Antibody replacements against an Aspergillus EthD domain-containing protein

The binder, an antibody Fv, covered a surface of the Aspergillus EthD domain-containing protein made of a strand face, a proline-rich loop and one side of a helix. All structures and changes in binding were computed, and none was measured.

Target sequence: MSQKRLMVQMKPQANIDEIYQNIEASGAHMLPAPRIFPPVFHLVGPEPIINNFKQQYSDDFERVMVDGPLDNE

Starting Fv: VH: EVQLVQSGAEVKKPGASVKVSCKASGYGYTTQYYYWVRQAPGQGLEWIGEIDVSKGTKNFNEKFKSRATLTVDTSTSTAYLELSSLRSEDTAVYYCARTGEHLYWGQGTLVTVSS VL: DIQMTQSPSSLSASVGDRVTITCKASQNIYEFLAWFQQKPGKAPKGLIYSADNLYSGVPSRFSGSGSGTDFTLTISSLQPEDFATYYCQQYKSLPLTFGQGTKVEIK

Here is the predicted structure of the unmutated complex.
Amino acid sequence: MSQKRLMVQMKPQANIDEIYQNIEASGAHMLPAPRIFPPVFHLVGPEPIINNFKQQYSDDFERVMVDGPLDNE
Amino acid sequence: EVQLVQSGAEVKKPGASVKVSCKASGYGYTTQYYYWVRQAPGQGLEWIGEIDVSKGTKNFNEKFKSRATLTVDTSTSTAYLELSSLRSEDTAVYYCARTGEHLYWGQGTLVTVSS
Amino acid sequence: DIQMTQSPSSLSASVGDRVTITCKASQNIYEFLAWFQQKPGKAPKGLIYSADNLYSGVPSRFSGSGSGTDFTLTISSLQPEDFATYYCQQYKSLPLTFGQGTKVEIK
């Protein structure tokens, strides 16, 4: 199955605890990433899972940095 | 509001270990990370690693991975950095930071390694 | 590791001057760049995240710009309290890496 990568900078007011829990429940894989406030999420997973996350939380993103196929070797 | 208070300055000999504490007070998110940065005298900032408060998951700068230990005692809200096999180039101010609803910094801990 | 190179390493300027500090990444970091201010004997303080977003409480004379590999911090009208060392930091990938710092001295 094709993997998709999403790297997002969150807004300061995003509900971080809720989003973190939903990422873990979704079956997406959270890659190790440096923690900063506001947080960055770096996700990899099947395209439908990643697309659902992006749609669900689109209003909580300050900026979508990467949204595309996982092709980073 | 979270405040981070670090343990006091340390003087160590080469080959010894040091354990720096970082005590959090106040209320914060359950999903939180501590990370550690150091700054040698007259030098810039260097990231050591991080620890997830709830899961205990750790990430290290490869430079320190064999010598650094990160732990959290949730009952006292205290994070610890232990650095072993100290060398003179480990002389630095060590800072903790905690992510949550904001980014919070400790006041720093000077560790001096000299013979 | 991603190397961050700042310039200049130091500068002197007068109150009211426009100050510009640059930061170059060794590879694409998109907008995953933060700027920190550090005064002597103090912990770093966040100024900007995501290249151009000010942290709450940071004066509007500070601004950031750039993407990819080239980034700029600007202080539009330098104030006496802006005497400090400034660091850029990439947070695109581990390990976190900082620029060497730029020391700003007020004449």
């Amino acid at each position: 199955m094709s993997q998709k990568r999403l790297m997002v900078q969150m807004k300061p007011q995003a509900n971080i605890d809720e989003i973190y829990q939903n990422i873990e429940a979704s079956g997406a894989h959270m890659l190790p990433a440096p923690r900063i406030f506001p947080p960055v999420f770096h996700l990899v997973g099947p395209e439908p899972i990643i697309n659902n996350f992006k749609q669900q939380y689109s209003d909580d993103f300050e900026r979508v940095m990467v949204d595309g196929p996982l092709d980073n070797e | 509001e979270v405040q981070l208070v670090q343990s006091g300055a340390e003087v160590k000999k080469p080959g010894a270990s040091v354990k720096v504490s970082c005590k959090a007070s106040g209320y914060g998110y359950t999903t939180q990370y501590y990370y550690w940065v150091r700054q040698a005298p007259g030098q810039g900032l260097e990231w050591i690693g991080e620890i997830d408060v709830s899961k205990g998951t750790k990430n290290f700068n490869e430079k320190f991975k064999s010598r650094a230990t990160l732990t959290v005692d949730t009952s006292t809200s205290t994070a610890y950095l232990e650095l072993s096999s100290l060398r003179s180039e480990d002389t630095a101010v060590y800072y903790c930071a905690r992510t949550g609803e904001h980014l919070y910094w400790g006041q720093g801990t000077l560790v001096t390694v000299s013979s | 590791d991603i190397q961050m190179t700042q310039s200049p390493s130091s500068l002197s300027a007068s109150v009211g001057d426009r100050v510009t500090i640059t930061c170059k990444a060794s590879q694409n970091i998109y907008e995953f760049l933060a700027w920190f201010q550090q005064k002597p004997g103090k912990a770093p303080k966040g100024l900007i995240y995501s290249a151009d977003n000010l942290y709450s409480g940071v004066p509007s004379r500070f601004s950031g710009s750039g993407s990819g590999t080239d980034f700029t911090l600007t202080i539009s009208s330098l104030q006496p309290e802006d005497f400090a060392t400034y660091y850029c930091q990439q947070y695109k990938s581990l390990p976190l890496t900082f620029g060497q710092g730029t020391k700003v001295e007020i004449k």

H: and L: mark the antibody's heavy and light chains, each numbered sequentially, and residues without a prefix belong to the target. At the start, the heavy chain met D17, Y20 and E24 on the helix, the light chain lay across M7, Q9, V40 and E62 to V66 on the strands, and both touched the loop from P34 to P38. Each candidate was made from, and compared with, the best design so far, called the parent sequence.

L:Y30F, in CDR-L1, was expected to leave the strength of the complex about unchanged. The tyrosine had packed against M65 and V66, and the phenylalanine kept only V66. Neither the hydroxyl nor the M65 contact seemed essential on this hydrophobic patch. The parent sequence was retained.

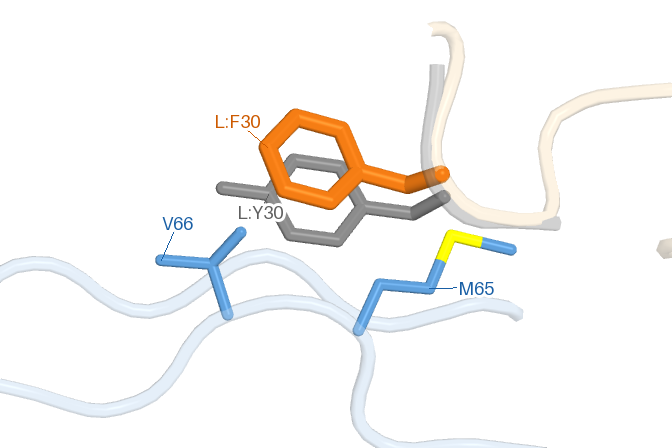
L:Y30F beside M65 and V66, with the old side chain gray, the new one orange and the target's residues blue. Throughout, dashed lines are the polar contacts of just the one model drawn; the description keeps to bonds found in a majority of the models.

Swapping in L:F32R/L:L94I gave a far weaker predicted binder, for which no reliable pose emerged. In the parent sequence, L:F32 of CDR-L1 rested on M7, V40 and M65, and L:L94 of CDR-L3 on P34. Arginine would bring a charge into a nonpolar cluster, a plausible cost, but its effect could not be separated from the isoleucine's. The pair was dropped.

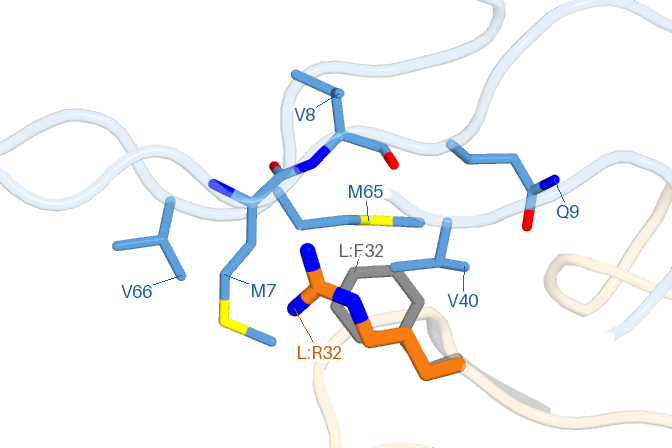
L:F32R laid onto the earlier pose, with M7, Q9, V40 and M65.

For L:Y30W, the predicted verdict on binding was unfavorable. Like phenylalanine, tryptophan touched V66 without M65, but this time H:T31 also lost its packing on Y20 and its backbone hydrogen bond to D17. The larger ring may have shifted how the whole Fv sat. It was not kept.

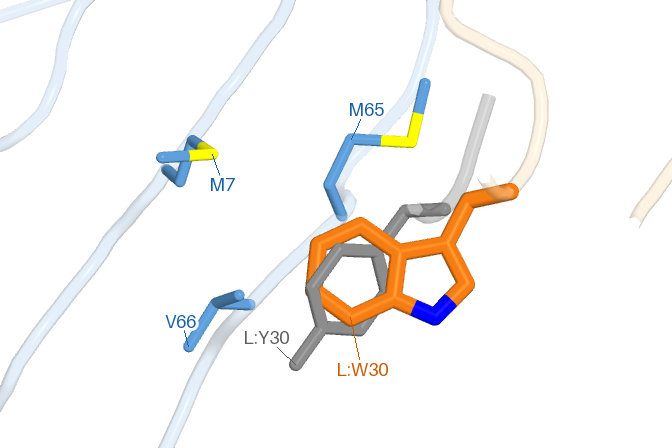
L:Y30W with M7, M65 and V66.

With L:Y30K/L:Q89N, modelled binding weakened. The Fv took a different pose, in which the lysine left M65 and V66 for a salt bridge with D17 on the helix. Position L:89, in CDR-L3, only grazed I36 before and after. Losing the ring may have loosened the original placement, although neither replacement was tested alone. The parent sequence stood.

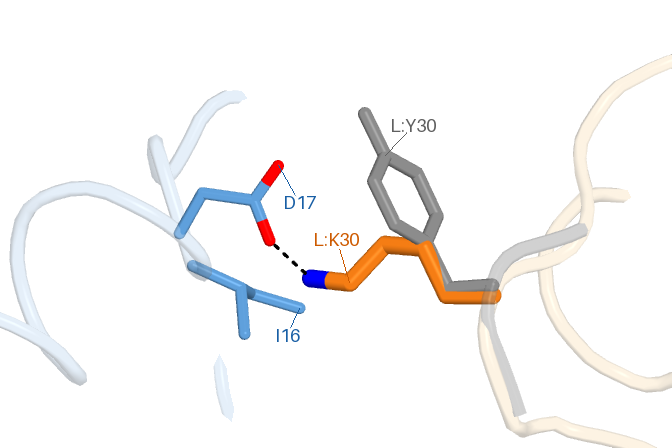
L:Y30K near I16 and D17, with the old binder laid onto the new pose.

L:S50T, in CDR-L2, rendered the binder far less potent in the prediction, and the complex could not be modelled with confidence. The serine had packed against Q9 and hydrogen-bonded to R63 through both backbone and side chain. Threonine retains a hydroxyl, so its extra methyl group probably did not fit this close polar contact. Serine stayed.

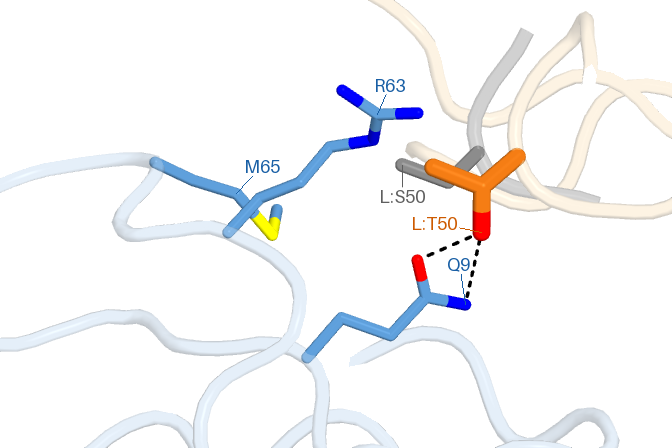
L:S50T among Q9, R63 and M65.

Grafting H:T31K onto the parent sequence left its predicted grip about the same. This CDR-H1 threonine had made two hydrogen bonds to D17 and packed on Y20. Lysine kept only the Y20 contact and formed no salt bridge with the aspartate. The contacts did not explain why the lost bonds cost so little. The replacement was not adopted.

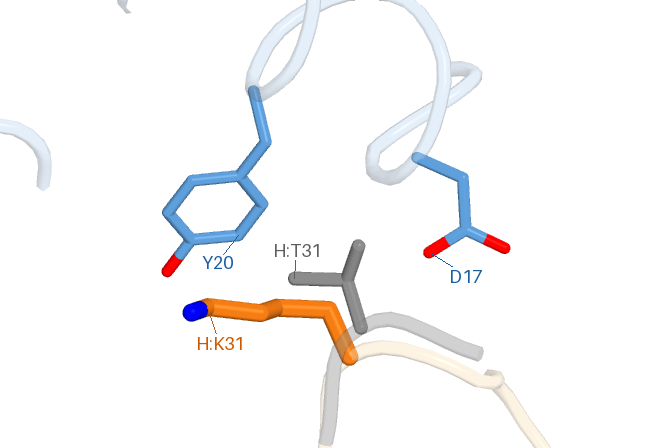
H:T31K beside D17 and Y20.

H:H102G/L:L96I was expected to strengthen the complex. Position H:102, in CDR-H3, only brushed F37 as either residue, and L:96, in CDR-L3, packed on P34 as either. The differences lay elsewhere: H:Y29 and H:T31 reached I16, and H:E50 replaced H:T99 against R35, while CDR-L1 gave up some packing on M65 and V66. The Fv may have settled more comfortably around the loop, but neither replacement could be credited alone. This candidate became the parent sequence.

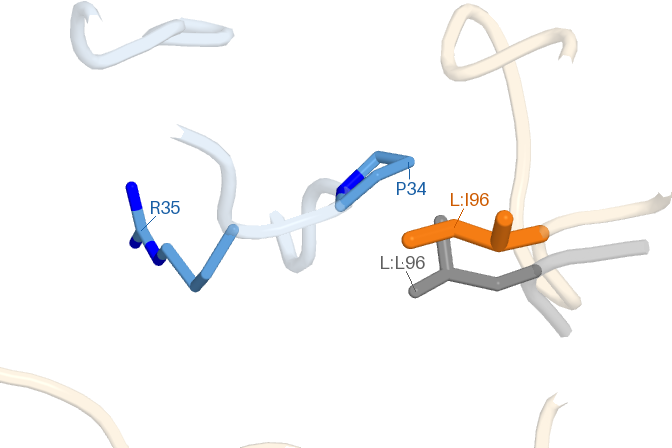
L:L96I next to P34 and R35.

Swapping in L:K92L produced a binder predicted to hold much like the parent sequence. The CDR-L3 lysine had lain just within reach of M7, P34 and H42. With leucine, the backbone hydrogen-bonded to H42, but this brought no evident benefit, suggesting a peripheral position. Lysine was retained.

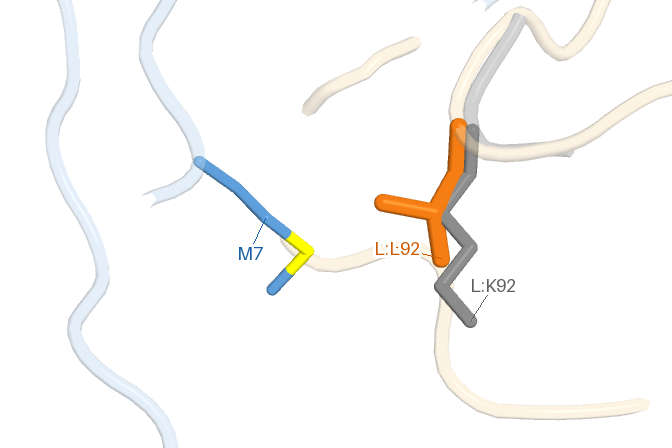
L:K92L near M7.

For L:N53V, in CDR-L2, the computed verdict was favorable. Both residues packed against E62, and valine may have suited the nonpolar stem of that glutamate better. The contacts offered no clear explanation, since none was gained, and the heavy chain lost the H:Y29 packing on I16 and hydrogen bonds from H:T30 to D17 and H:Y33 to R35. The valine was carried into the parent sequence.

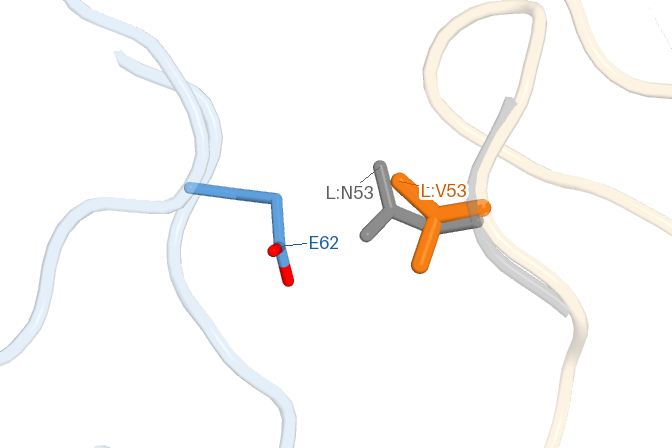
L:N53V against E62.

With H:Y29W/L:Y55A, predicted binding weakened sharply. L:Y55, in CDR-L2, had packed on F37 and P38 and hydrogen-bonded to the F37 backbone, whereas alanine made no lasting contact. Nor did the tryptophan in CDR-H1, where H:Y29 had only skimmed D17. H:T31 also lost its bonds to D17. Removing the ring and hydroxyl from the loop looked the likelier cause, though the pairing left that unproven. Both replacements were discarded.

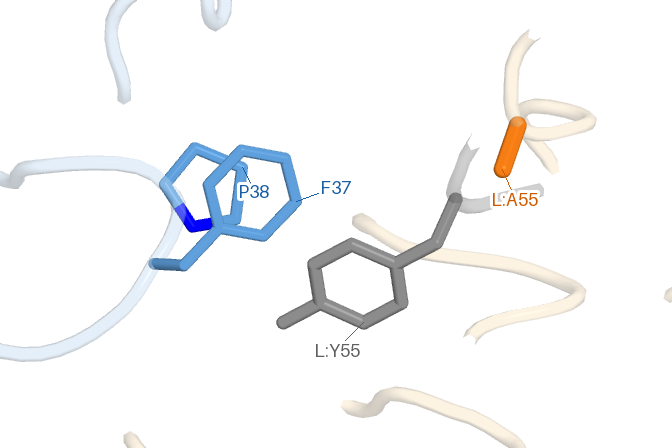
L:Y55A beside F37 and P38.

L:F32N made the binder far less potent by prediction, leaving no dependable pose. The phenylalanine had been packing on M7 and V40, which a short polar amide would cover poorly. This single replacement pointed to L:32 as a hydrophobic anchor, consistent with the earlier arginine candidate. Phenylalanine remained.

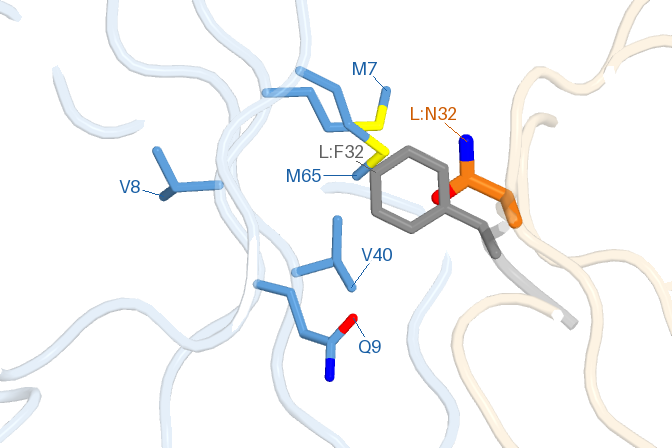
L:F32N with M7, V8, Q9, V40 and M65.

Grafting H:T99W onto the parent sequence loosened its modelled grip. The CDR-H3 threonine had packed on I36 and F37. Tryptophan gave up I36, touched R35, F37 and P39, and hydrogen-bonded to the R35 backbone, while H:D52 gained a salt bridge with R35. However, L:Y30 lost M7 and L:Y49 lost P12. The bulky ring may have won its contacts at the expense of the light chain's fit. It was set aside.

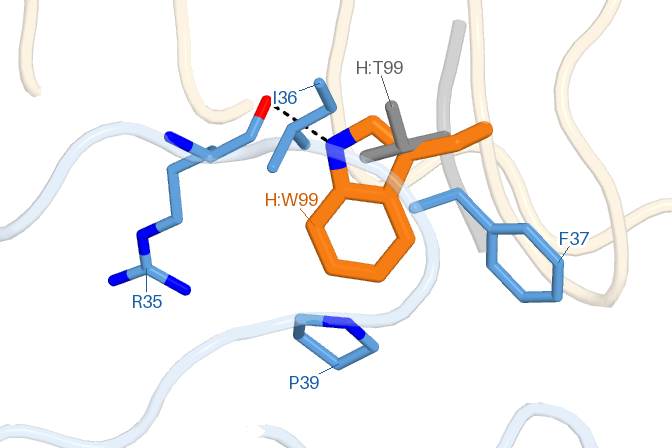
H:T99W against R35, I36, F37 and P39.

L:L94Y was expected to strengthen the complex with the target. Leucine had packed on A33 and P34. Tyrosine kept both, extended to P32 and hydrogen-bonded to the A33 backbone. H:Y33 also regained its bond to R35, though L:Y91 lost touch with P34. Aromatic rings stack well on prolines, and a hydroxyl can reach exposed loop backbone, which probably accounted for the gain. This became the parent sequence.

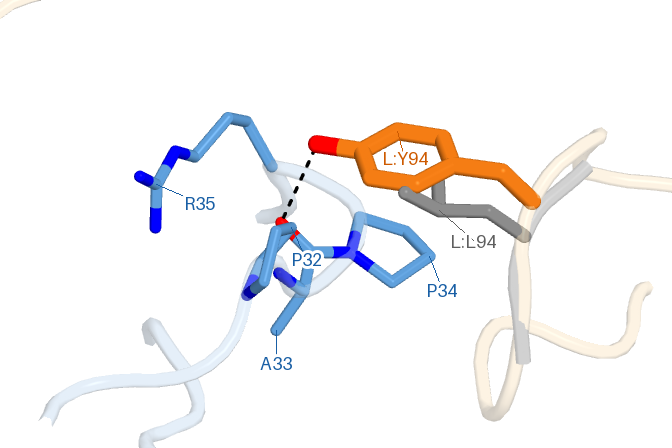
L:L94Y along P32, A33, P34 and R35.

Swapping in H:Y33V/L:F32Y yielded a far weaker predicted binder with no trustworthy pose. H:Y33, in CDR-H1, had hydrogen-bonded to Y20 and R35 and packed along the arginine, and valine could supply neither bond. At L:32, tyrosine would add a hydroxyl to the nonpolar contact with M7, V40 and M65. Either change could have been responsible, and neither was kept.

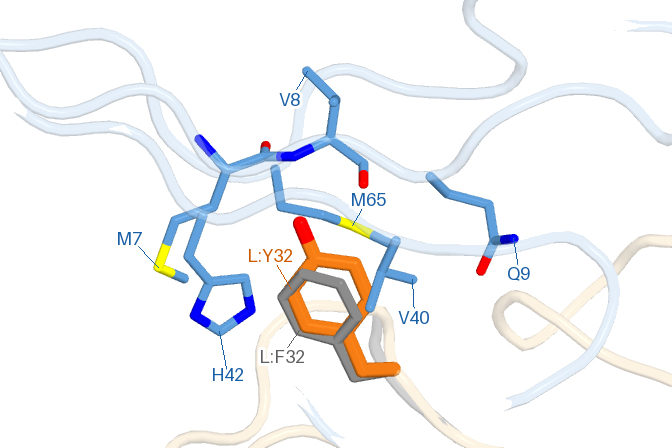
L:F32Y laid onto the earlier pose, with M7, Q9, V40, H42 and M65.

For L:Y91L, in CDR-L3, the predicted verdict was strongly unfavorable. Tyrosine had hydrogen-bonded to Q9 while packing on I36 and V40, and leucine retained only I36. H:E50 also lost its packing and backbone bond with R35. Hydrophobicity alone seemed insufficient at a site that called for reach and a polar tip as well. Tyrosine stayed.

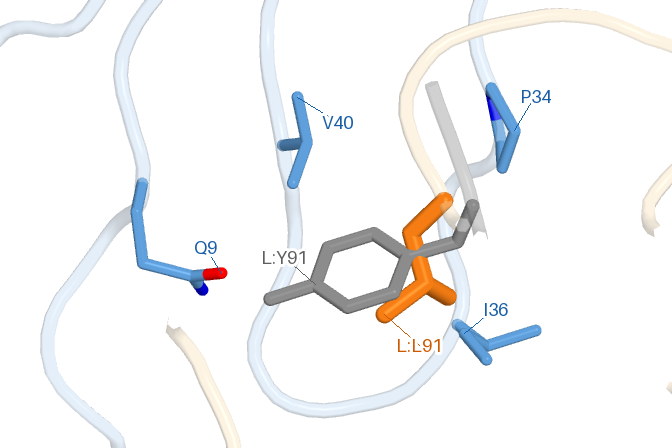
L:Y91L among Q9, P34, I36 and V40.

With H:T31K/L:K92L, computed binding held about steady, as it had for each replacement separately. The lysine kept Y20 but gave up the threonine's I16 packing and D17 hydrogen bonds. The leucine now packed on M7, while L:Y30 lost M65. Both positions again appeared tolerant, and the parent sequence was unchanged.

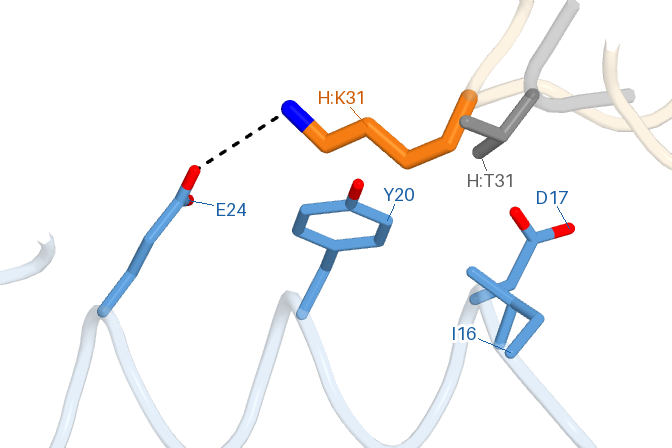
H:T31K with I16, D17, Y20 and E24.

L:S93E/L:Y94D left the binder far less potent in the model. Position L:93, in CDR-L3, stayed at the fringe of P34. Aspartate at L:94 touched only P34, forfeiting the tyrosine's packing on P32 and A33 and its bond to the A33 backbone. CDR-L1 also lost contacts with M65 and V66. Two carboxylates probably suited this nonpolar stretch poorly, though their separate costs were unknown. The pair was rejected.

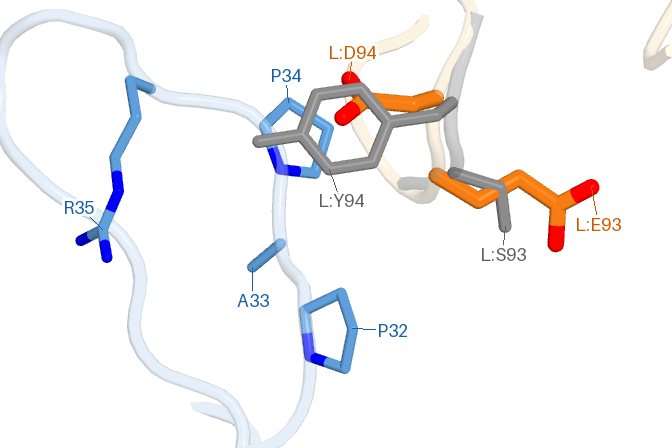
L:S93E/L:Y94D beside P32, A33, P34 and R35.

The best design overall was the candidate that introduced L:L94Y, carrying H:H102G/L:N53V/L:L94Y/L:L96I relative to the start. It was predicted to bind far better than the starting Fv, with a confidently modelled interface.

Final Fv: VH: EVQLVQSGAEVKKPGASVKVSCKASGYGYTTQYYYWVRQAPGQGLEWIGEIDVSKGTKNFNEKFKSRATLTVDTSTSTAYLELSSLRSEDTAVYYCARTGEGLYWGQGTLVTVSS VL: DIQMTQSPSSLSASVGDRVTITCKASQNIYEFLAWFQQKPGKAPKGLIYSADVLYSGVPSRFSGSGSGTDFTLTISSLQPEDFATYYCQQYKSYPITFGQGTKVEIK

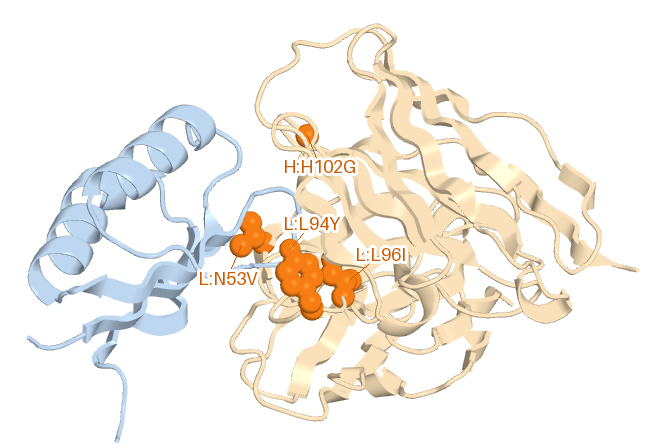
The whole final complex, with the target pale blue, the binder pale orange and the side chains that differ from the start as orange spheres.

On the target's strands, the predictions favored phenylalanine at L:32 over M7, V40 and M65, tyrosine at L:91 linking Q9 to I36 and V40, and a small serine at L:50 against Q9 and R63. Tyrosine or phenylalanine served at L:30, and valine was preferred to asparagine at L:53 beside E62. Along the loop, they favored tyrosine at L:94 across P32 to P34, a compact threonine at H:99, and glycine at H:102 together with isoleucine at L:96. Tyrosines at L:55 and H:33 also appeared worth keeping for their hydrogen bonds to the F37 backbone and to Y20 and R35, although each was replaced only as part of a pair. H:31 and L:92 tolerated the changes tried.

The predictions disfavored polar or charged groups at L:32, branching at L:50, loss of the ring at L:91, tryptophan at L:30 or H:99, and an acidic pair at L:93 and L:94. An added hydrogen bond or salt bridge did not by itself improve predicted binding. The best-scoring chemistry was a well-fitted aromatic ring on each nonpolar patch, with a hydroxyl where the target offered it a partner.